# Designing a nanobody against an uncharacterized Escherichia coli endonuclease

Target, an uncharacterized E. coli endonuclease: DIHGRVVRVLDGDTIEVMDSRKAVRIRLVNIDAPEKKQDYGRWSTDMMKSLVAGKTVTVTYFQRDRYGRILGQVYAPDGMNVNQFMVRAGAAWVYEQYNTDPVLPVLQNEARQQKRGLWSDADPVPPWIWRHRK

Starting nanobody, numbered sequentially along its chain: QVQLVESGGGLVQAGGSLRLSCTASGYTIRNPILAWYRQAPGKERELVAAITTYGSTNYADSVKGRFTISRDNTKNTVSLQMDSLKPEDTAVYYCNALGIVISPGRTSDFWGQGTQVTVSS

Backbone model:
Amino acid sequence: DIHGRVVRVLDGDTIEVMDSRKAVRIRLVNIDAPEKKQDYGRWSTDMMKSLVAGKTVTVTYFQRDRYGRILGQVYAPDGMNVNQFMVRAGAAWVYEQYNTDPVLPVLQNEARQQKRGLWSDADPVPPWIWRHRK
Amino acid sequence: QVQLVESGGGLVQAGGSLRLSCTASGYTIRNPILAWYRQAPGKERELVAAITTYGSTNYADSVKGRFTISRDNTKNTVSLQMDSLKPEDTAVYYCNALGIVISPGRTSDFWGQGTQVTVSS
């Protein structure tokens, strides 16, 4: 596991964690947050900041991706599963095709029913669709 | 235990204004999302507005431009300024806080008891 202080929040699914003077980029596994320029991108980034900015987190990891990012589950100091909370708050989508956490679809449905965050939009656009618009 | 207490409801003429306030109390007051929901008789509860710790806001289409949510993190207070009220805004309004940690690894969704807003035509 990785234990380190969050030194940067890049967006709603990507953070940098500093441990012993080495910055490690963490991609939150199973979720996909709205892009910075996409509707609800700021909502998503602000949510991640409120949960982890400047705090020491625990990362339970999968393998690194081809860009060197840790693919992991992030836990706030109080034990909150950040990947799950981002979905519950309407701040990120479940990446259905690759999802390995059976709790995430349940939390996404709760967020949709409660119109949280991005789900308050009548026609929300998934980030993977938005990225391909021209 | 965490308690959310709403105030500011009441009876108002159409076109009028009200300001709702909600204060969170309890042993842990870290509320990444504070929100107002409403429920009219015979209808499902719906989101009215939400606000993050850093001030990003989210509004239902039906209230955009008329309602303004704000929060004071030092007082753990969220407010809803409701202007240009319509009879359709009549409902019980509930304060909501999501993300309060109640034990290691668990977060909870807390609701106030509600405050009645009645808008007469």
């Amino acid at each position: 596991d990785i234990h380190g202080r969050v030194v940067r929040v890049l967006d709603g699914d990507t953070i940098e964690v500093m441990d012993s003077r080495k910055a490690v980029r963490i991609r939150l596994v199973n979720i996909d947050a709205p892009e910075k320029k996409q509707d609800y991108g700021r909502w998503s980034t602000d949510m991640m900041k409120s949960l982890v900015a400047g705090k020491t987190v625990t990362v339970t990891y999968f393998q690194r991706d081809r860009y060197g990012r840790i693919l992991g589950q992030v836990y706030a100091p109080d034990g909150m599963n950040v990947n799950q909370f981002m979905v519950r708050a309407g701040a990120a989508w479940v990446y259905e095709q690759y999802n390995t956490d059976p709790v995430l679809p349940v939390l996404q449905n709760e967020a949709r029913q409660q119109k949280r965050g991005l789900w308050s939009d009548a026609d929300p656009v998934p980030p993977w669709i938005w990225r391909h618009r021209k | 235990q965490v308690q959310l207490v709403e105030s500011g409801g009441g009876l108002v003429q159409a076109g009028g204004s009200l300001r709702l306030s909600c204060t969170a109390s309890g042993y842990t007051i870290r509320n990444p999302i504070l929100a107002w929901y409403r429920q009219a008789p015979g209808k499902e509860r719906e989101l009215v507005a939400a606000i993050t710790t850093y001030g990003s806001t989210n509004y239902a289409d039906s209230v955009k431009g008329r309602f303004t949510i704000s929060r004071d993190n030092t007082k753990n207070t969220v407010s809803l300024q409701m202007d240009s009220l319509k009879p359709e805004d009549t409902a019980v309004y509930y304060c909501n806080a999501l993300g309060i940690v109640i034990s290691p690894g668990r977060t909870s969704d807390f609701w106030g008891q509600g405050t009645q807003v009645t808008v007469s035509s």

All structures and effects on binding described here were predicted by computer, and none was measured.

## 1. T52->R and S56->D

Both changes lay in the binder's CDR2. T52 and S56 packed against the target's W43, and S56 also hydrogen-bonded to the target's D46.

Carrying both, the binder was predicted to bind far worse than the starting design, which remained the reference. No reliable pose emerged. Arginine may have crowded the tryptophan, or the new aspartate may have repelled D46.

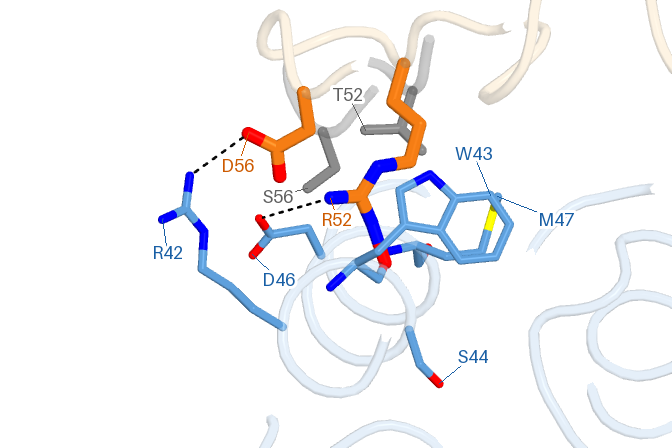
T52->R and S56->D near the target's W43 and D46, with old side chains gray, new ones orange and target residues blue. Here and below, any dashes link polar atoms that lie close in one sampled model; the text follows the consensus of the predictions, so the two can differ.

## 2. S56->T

This candidate altered only the binder's S56, the serine touching the target's W43 and D46.

The computed consequence for binding was no net effect, and the reference stood. Threonine kept both contacts and the hydrogen bond to D46, which suggests that there was room for an extra methyl group.

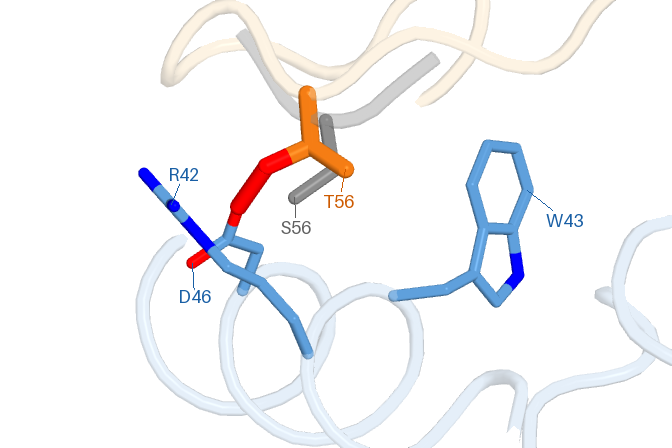
S56->T beside the target's R42, W43 and D46.

## 3. S56->I and V101->H

The binder's S56, hydrogen-bonded to the target's D46, became isoleucine. In CDR3, V101, which rested against the target's D78, became histidine.

In this variant, the modelled interaction was weakened, so neither change was kept. I56 still touched the target's W43 and D46 but had no hydroxyl to offer, although the binder's T52 gained a hydrogen bond to D46. H101 found no stable partner. Either loss could have contributed.

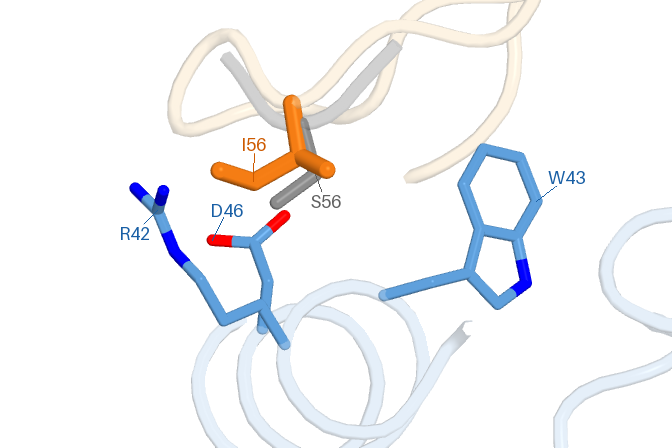
S56->I beside the target's R42, W43 and D46.

## 4. S108->G

The binder's S108, in CDR3, only grazed the target's R88.

The prediction was that S108->G strengthened binding, and this candidate became the reference. Glycine made equally little contact, so the contacts did not explain the gain. Its greater backbone freedom may have helped the loop settle.

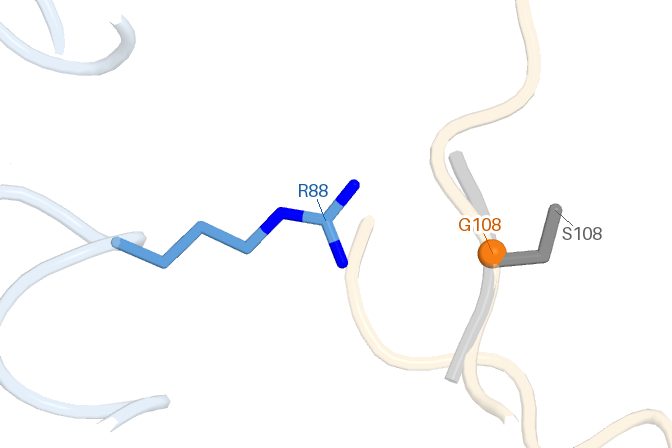
S108->G near the target's R88.

## 5. I33->L, Y54->M and G99->D

In the new reference, the binder's I33 (CDR1) lay against the target's M47, F85 and A89. Y54 (CDR2) touched the target's K49 and made a backbone hydrogen bond to S50, while G99 (CDR3) brushed the target's M80 and F85.

The computed verdict was essentially unchanged binding, and the reference was retained. L33 touched the target's W43, M47 and A89, M54 touched D46, K49 and S50, and D99 made a backbone hydrogen bond to R88. Elsewhere, the binder's R30 lost a salt bridge to the target's D78. Gains and losses may have cancelled.

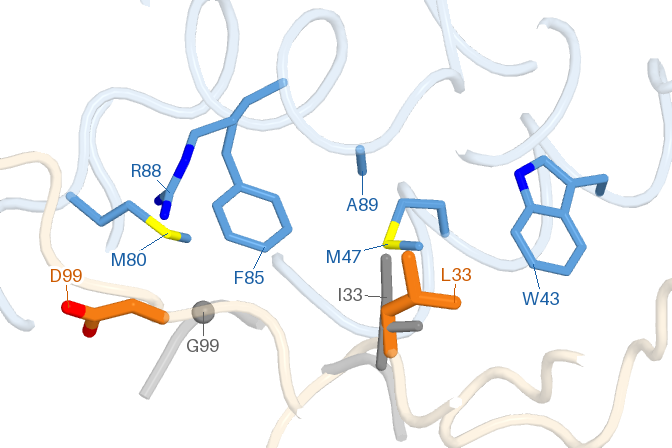
I33->L and G99->D among the target's W43, M47, M80, F85, R88 and A89.

## 6. P32->Y and G99->L

The binder's P32, in CDR1, sat against the target's F85, and G99 lay at the fringe of the target's M80 and F85.

With these changes, the binder was expected to bind far worse than the reference, and both were dropped. It could not be placed with confidence. Two larger side chains near the same phenylalanine may have overfilled the space.

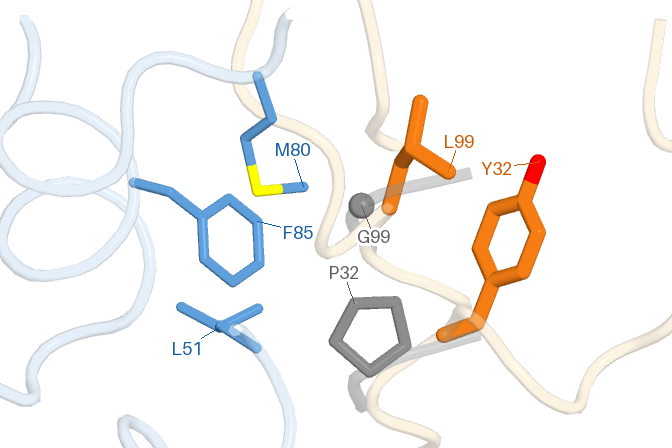
P32->Y and G99->L laid onto the reference pose, near the target's L51, M80 and F85.

## 7. D109->H

The binder's D109, in CDR3, formed a salt bridge with the target's R116, while also lying near the like-charged E110.

What followed was severe impairment of predicted binding, with no dependable pose, and the aspartate stayed. Histidine is mostly neutral and could not replace that charge. The attraction to R116 probably outweighed any repulsion from E110.

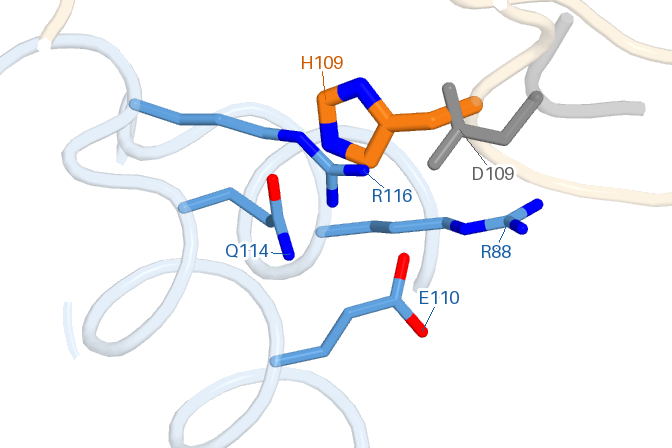
D109->H laid onto the reference pose, near the target's R88, E110, Q114 and R116.

## 8. P32->F, Y54->V and L98->I

Each binder loop received a change. P32 had touched the target's F85, Y54 its K49 and S50, and L98 a pocket lined by its F85, R88, A89 and R116.

The modelled interaction was greatly weakened, and the candidate was set aside. Without a trustworthy pose, no single change could be blamed. Phenylalanine added bulk, valine shortened the side chain's reach, and isoleucine moved a branch closer to the backbone.

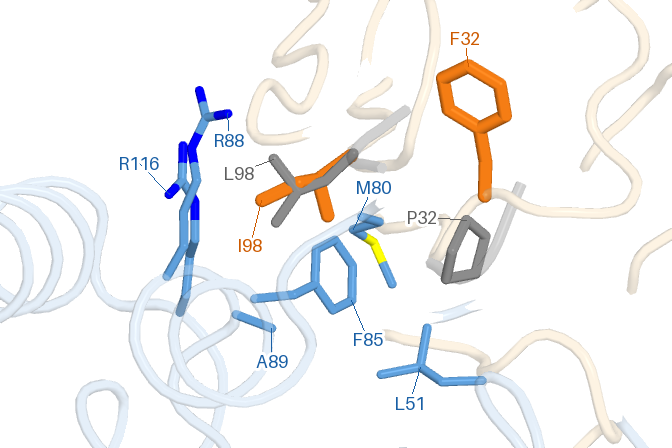
P32->F and L98->I near the target's L51, F85, R88, A89 and R116.

## 9. P32->A

Here the binder's P32, in contact with the target's F85, was replaced on its own.

By prediction, P32->A weakened binding sharply, so proline was retained. Alanine made no lasting contact. Nearby, the binder's I33 lost the target's A89, and R30 lost its salt bridge to the target's D78. Together with the aromatic replacements, this suggested that proline supplied both a close fit and a backbone constraint that shaped CDR1.

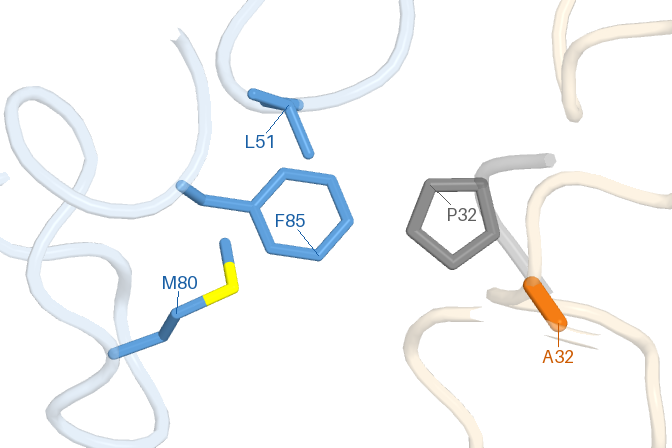
P32->A near the target's L51, M80 and F85.

## 10. G99->V and D109->W

The binder's G99 had only slight contact with the target's M80 and F85, whereas D109 paired with the target's R116.

The verdict was greatly reduced predicted binding, and the reference held. No convincing pose was found. Losing the salt bridge may have been enough, as candidate 7 suggested, so little could be learned about valine.

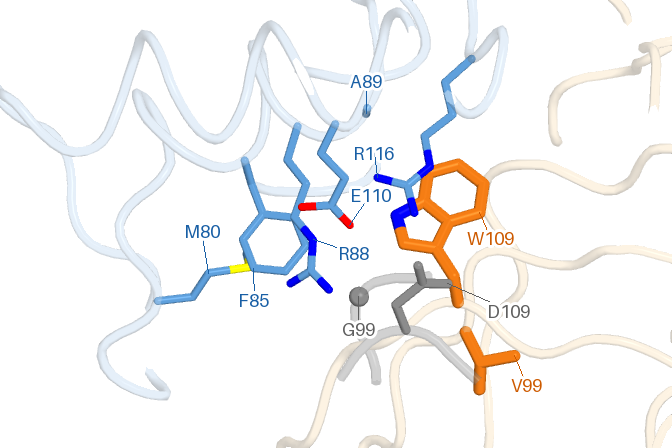
G99->V and D109->W near the target's M80, F85, R88, E110 and R116.

## 11. P104->S and T107->M

In the binder's CDR3, P104 skimmed the target's D78, and T107 hydrogen-bonded to the target's R88.

Carrying this pair, the binder was predicted to bind better and became the reference. S104 remained peripheral. M107 gave up the hydrogen bond but nestled against the target's Q84, F85 and R88, while the binder's I100 gained contact with the target's M80 and F85. Added nonpolar packing was a plausible cause, although the two changes were not separated.

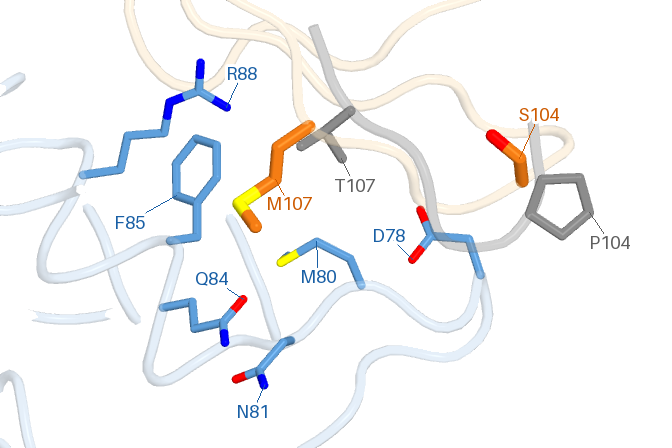
P104->S and T107->M near the target's D78, M80, Q84, F85 and R88.

## 12. N31->I, T53->S and M107->V

The binder's N31 (CDR1) had no regular partner, T53 (CDR2) touched the target's S50, and M107 lay on the target's Q84, F85 and R88.

The computed result was enhanced binding, and all three changes entered the reference. I31 made no consistent contact, and S53 scarcely reached the target's S50. V107 packed against the target's M80 and F85 and made a backbone hydrogen bond to R88, while the binder's V101 gained contact with the target's D78 and M80. CDR3 may have seated more closely, but no change could be credited alone.

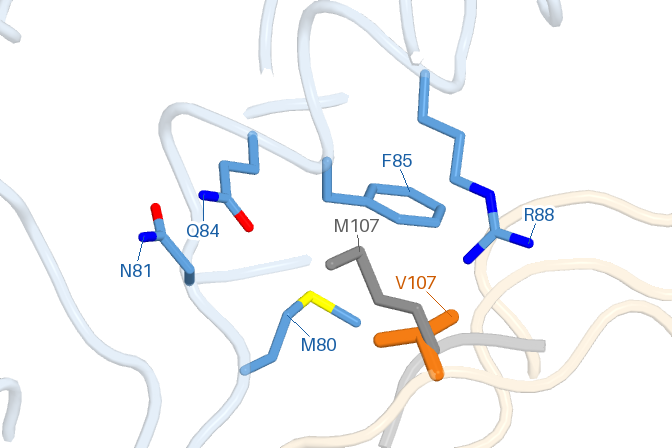
M107->V near the target's M80, Q84, F85 and R88.

## 13. S56->Y and L98->Y

The binder's S56 touched the target's W43 and hydrogen-bonded to D46, while L98 lay among the target's F85, R88 and R116.

In the double variant, the predicted interaction was much weaker, and it was discarded. The pose was too uncertain to interpret. Either site may have been too tight for an aromatic ring, and tyrosine would hold its hydroxyl much farther out than serine did.

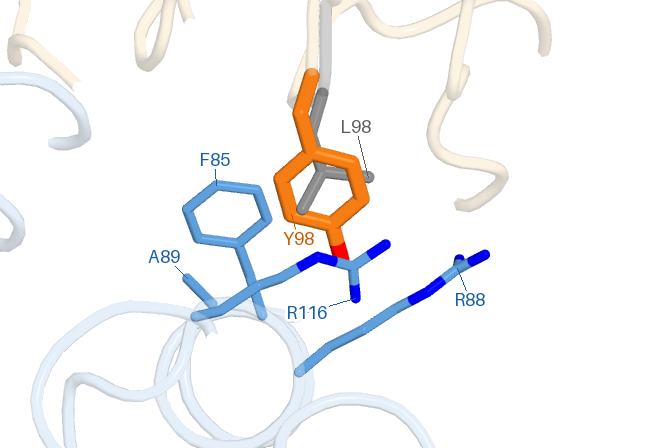
L98->Y among the target's F85, R88, A89 and R116.

## 14. V107->T and G108->S

These changes restored two of the binder's starting residues. V107 had touched the target's M80 and F85, with a backbone hydrogen bond to R88, while G108 had no persistent contact.

The prediction was that the pair weakened binding, so valine and glycine stayed. T107 kept valine's contacts and added a hydrogen bond to the target's R88, which S108 only grazed. An extra hydrogen bond thus did not guarantee a gain. Losing glycine may have mattered, in line with candidate 4, as may placing a polar group on a nonpolar patch.

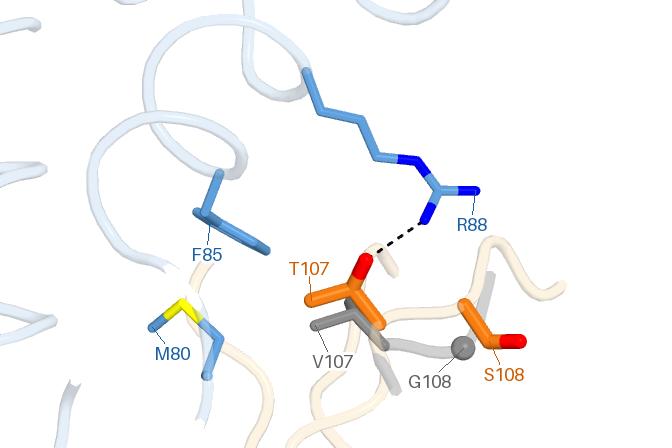
V107->T and G108->S near the target's M80, F85 and R88.

## 15. N58->Y and V101->Y

The binder's N58, in CDR2, touched the target's W43 and hydrogen-bonded to S120 and the backbone of G117. V101 rested on the target's D78 and M80.

The modelled verdict was reduced binding, leaving the reference in place. Y58 reached the target's Y40 and kept W43 and S120, but lost the bond to G117. Y101 added a hydrogen bond to the target's D78. However, the binder's framework residues Y37 and L47 lost their packing on the target's Q114 and K115, so the rings may have shifted the binder.

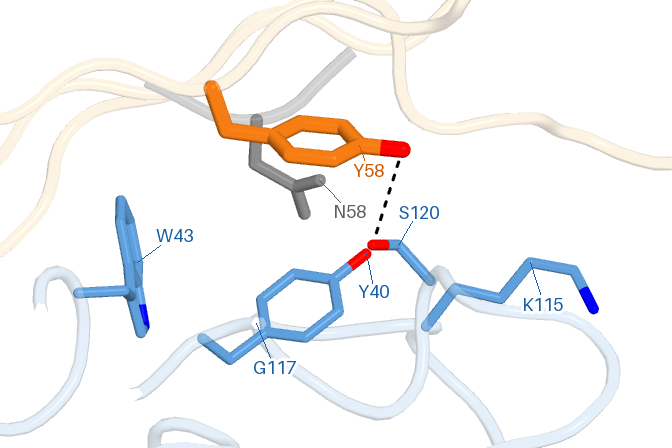
N58->Y near the target's Y40, W43, G117 and S120.

## 16. A50->G and T52->K

The binder's A50 and T52, both in CDR2, lay against the target's W43.

So altered, the binder was expected to bind far worse than the reference, and neither change survived. G50 lost its contact. K52 touched the target's W43 and M47, but the binder's Y54 lost contact with the target's D46 and K49. Removing a methyl group may have left a gap, while lysine, like arginine earlier, may have been too long.

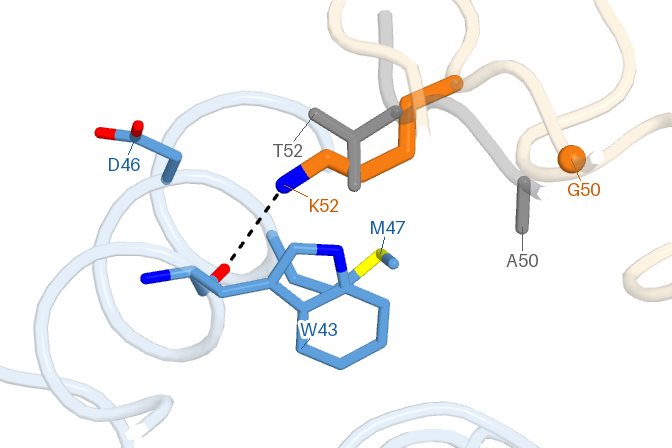
A50->G and T52->K near the target's W43, D46 and M47.

## 17. R30->L and G99->L

The binder's R30, in CDR1, no longer had a stable partner, and G99 just brushed the target's M80 and F85.

The computed effect was a large impairment of binding, and the reference was kept. Neither leucine gained a firm contact, and the binder's V101 lost the target's D78 and M80. Leucine at 99 may have disturbed CDR3, though size alone seemed an incomplete explanation, since aspartate had been tolerated in candidate 5.

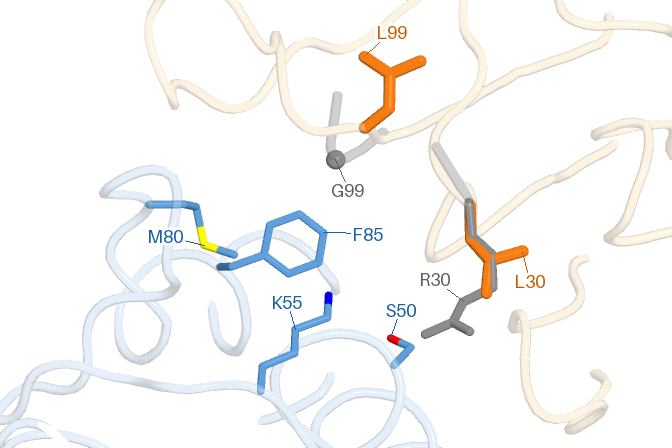
R30->L and G99->L near the target's S50, K55, M80 and F85.

## What the predictions favor

Candidate 12 was the best design, with a confidently modelled interface and far better predicted binding than the start. It carried N31->I, T53->S, P104->S, T107->V and S108->G.

Final sequence: QVQLVESGGGLVQAGGSLRLSCTASGYTIRIPILAWYRQAPGKERELVAAITSYGSTNYADSVKGRFTISRDNTKNTVSLQMDSLKPEDTAVYYCNALGIVISSGRVGDFWGQGTQVTVSS

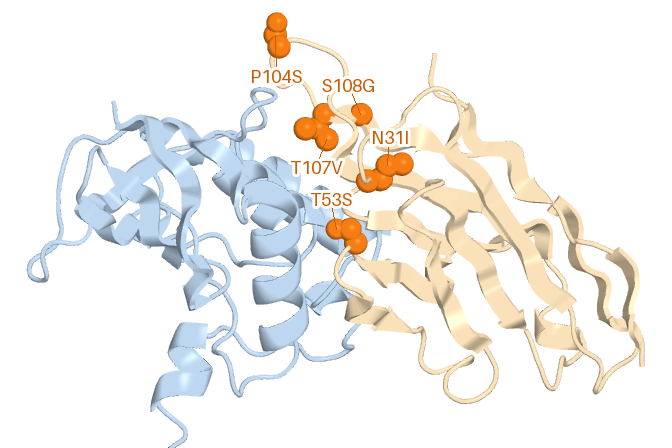
The final complex, with the target pale blue, the binder pale orange and side chains that differ from the start as orange spheres.

Around the target's W43 and D46, the predictions favored compact binder residues: A50, T52, serine or threonine at 56, and N58 to bond with the target's G117 and S120. The binder's framework Y37 and L47 met the target's Q114 and K115.

Around the target's M47, L51, M80 and F85, they favored nonpolar packing by the binder's P32, I33, L98, V101 and V107, with glycine at 108. The target's R116 called for a negative charge at binder position 109.

The clearest things to avoid in the binder were replacing P32 and losing the charge of D109, each costly alone in the predictions. Long basic residues at 52, aromatics at 56, 58, 98 or 101, and leucine or valine at 99 also appeared unfavorable, though they were only tried alongside other changes.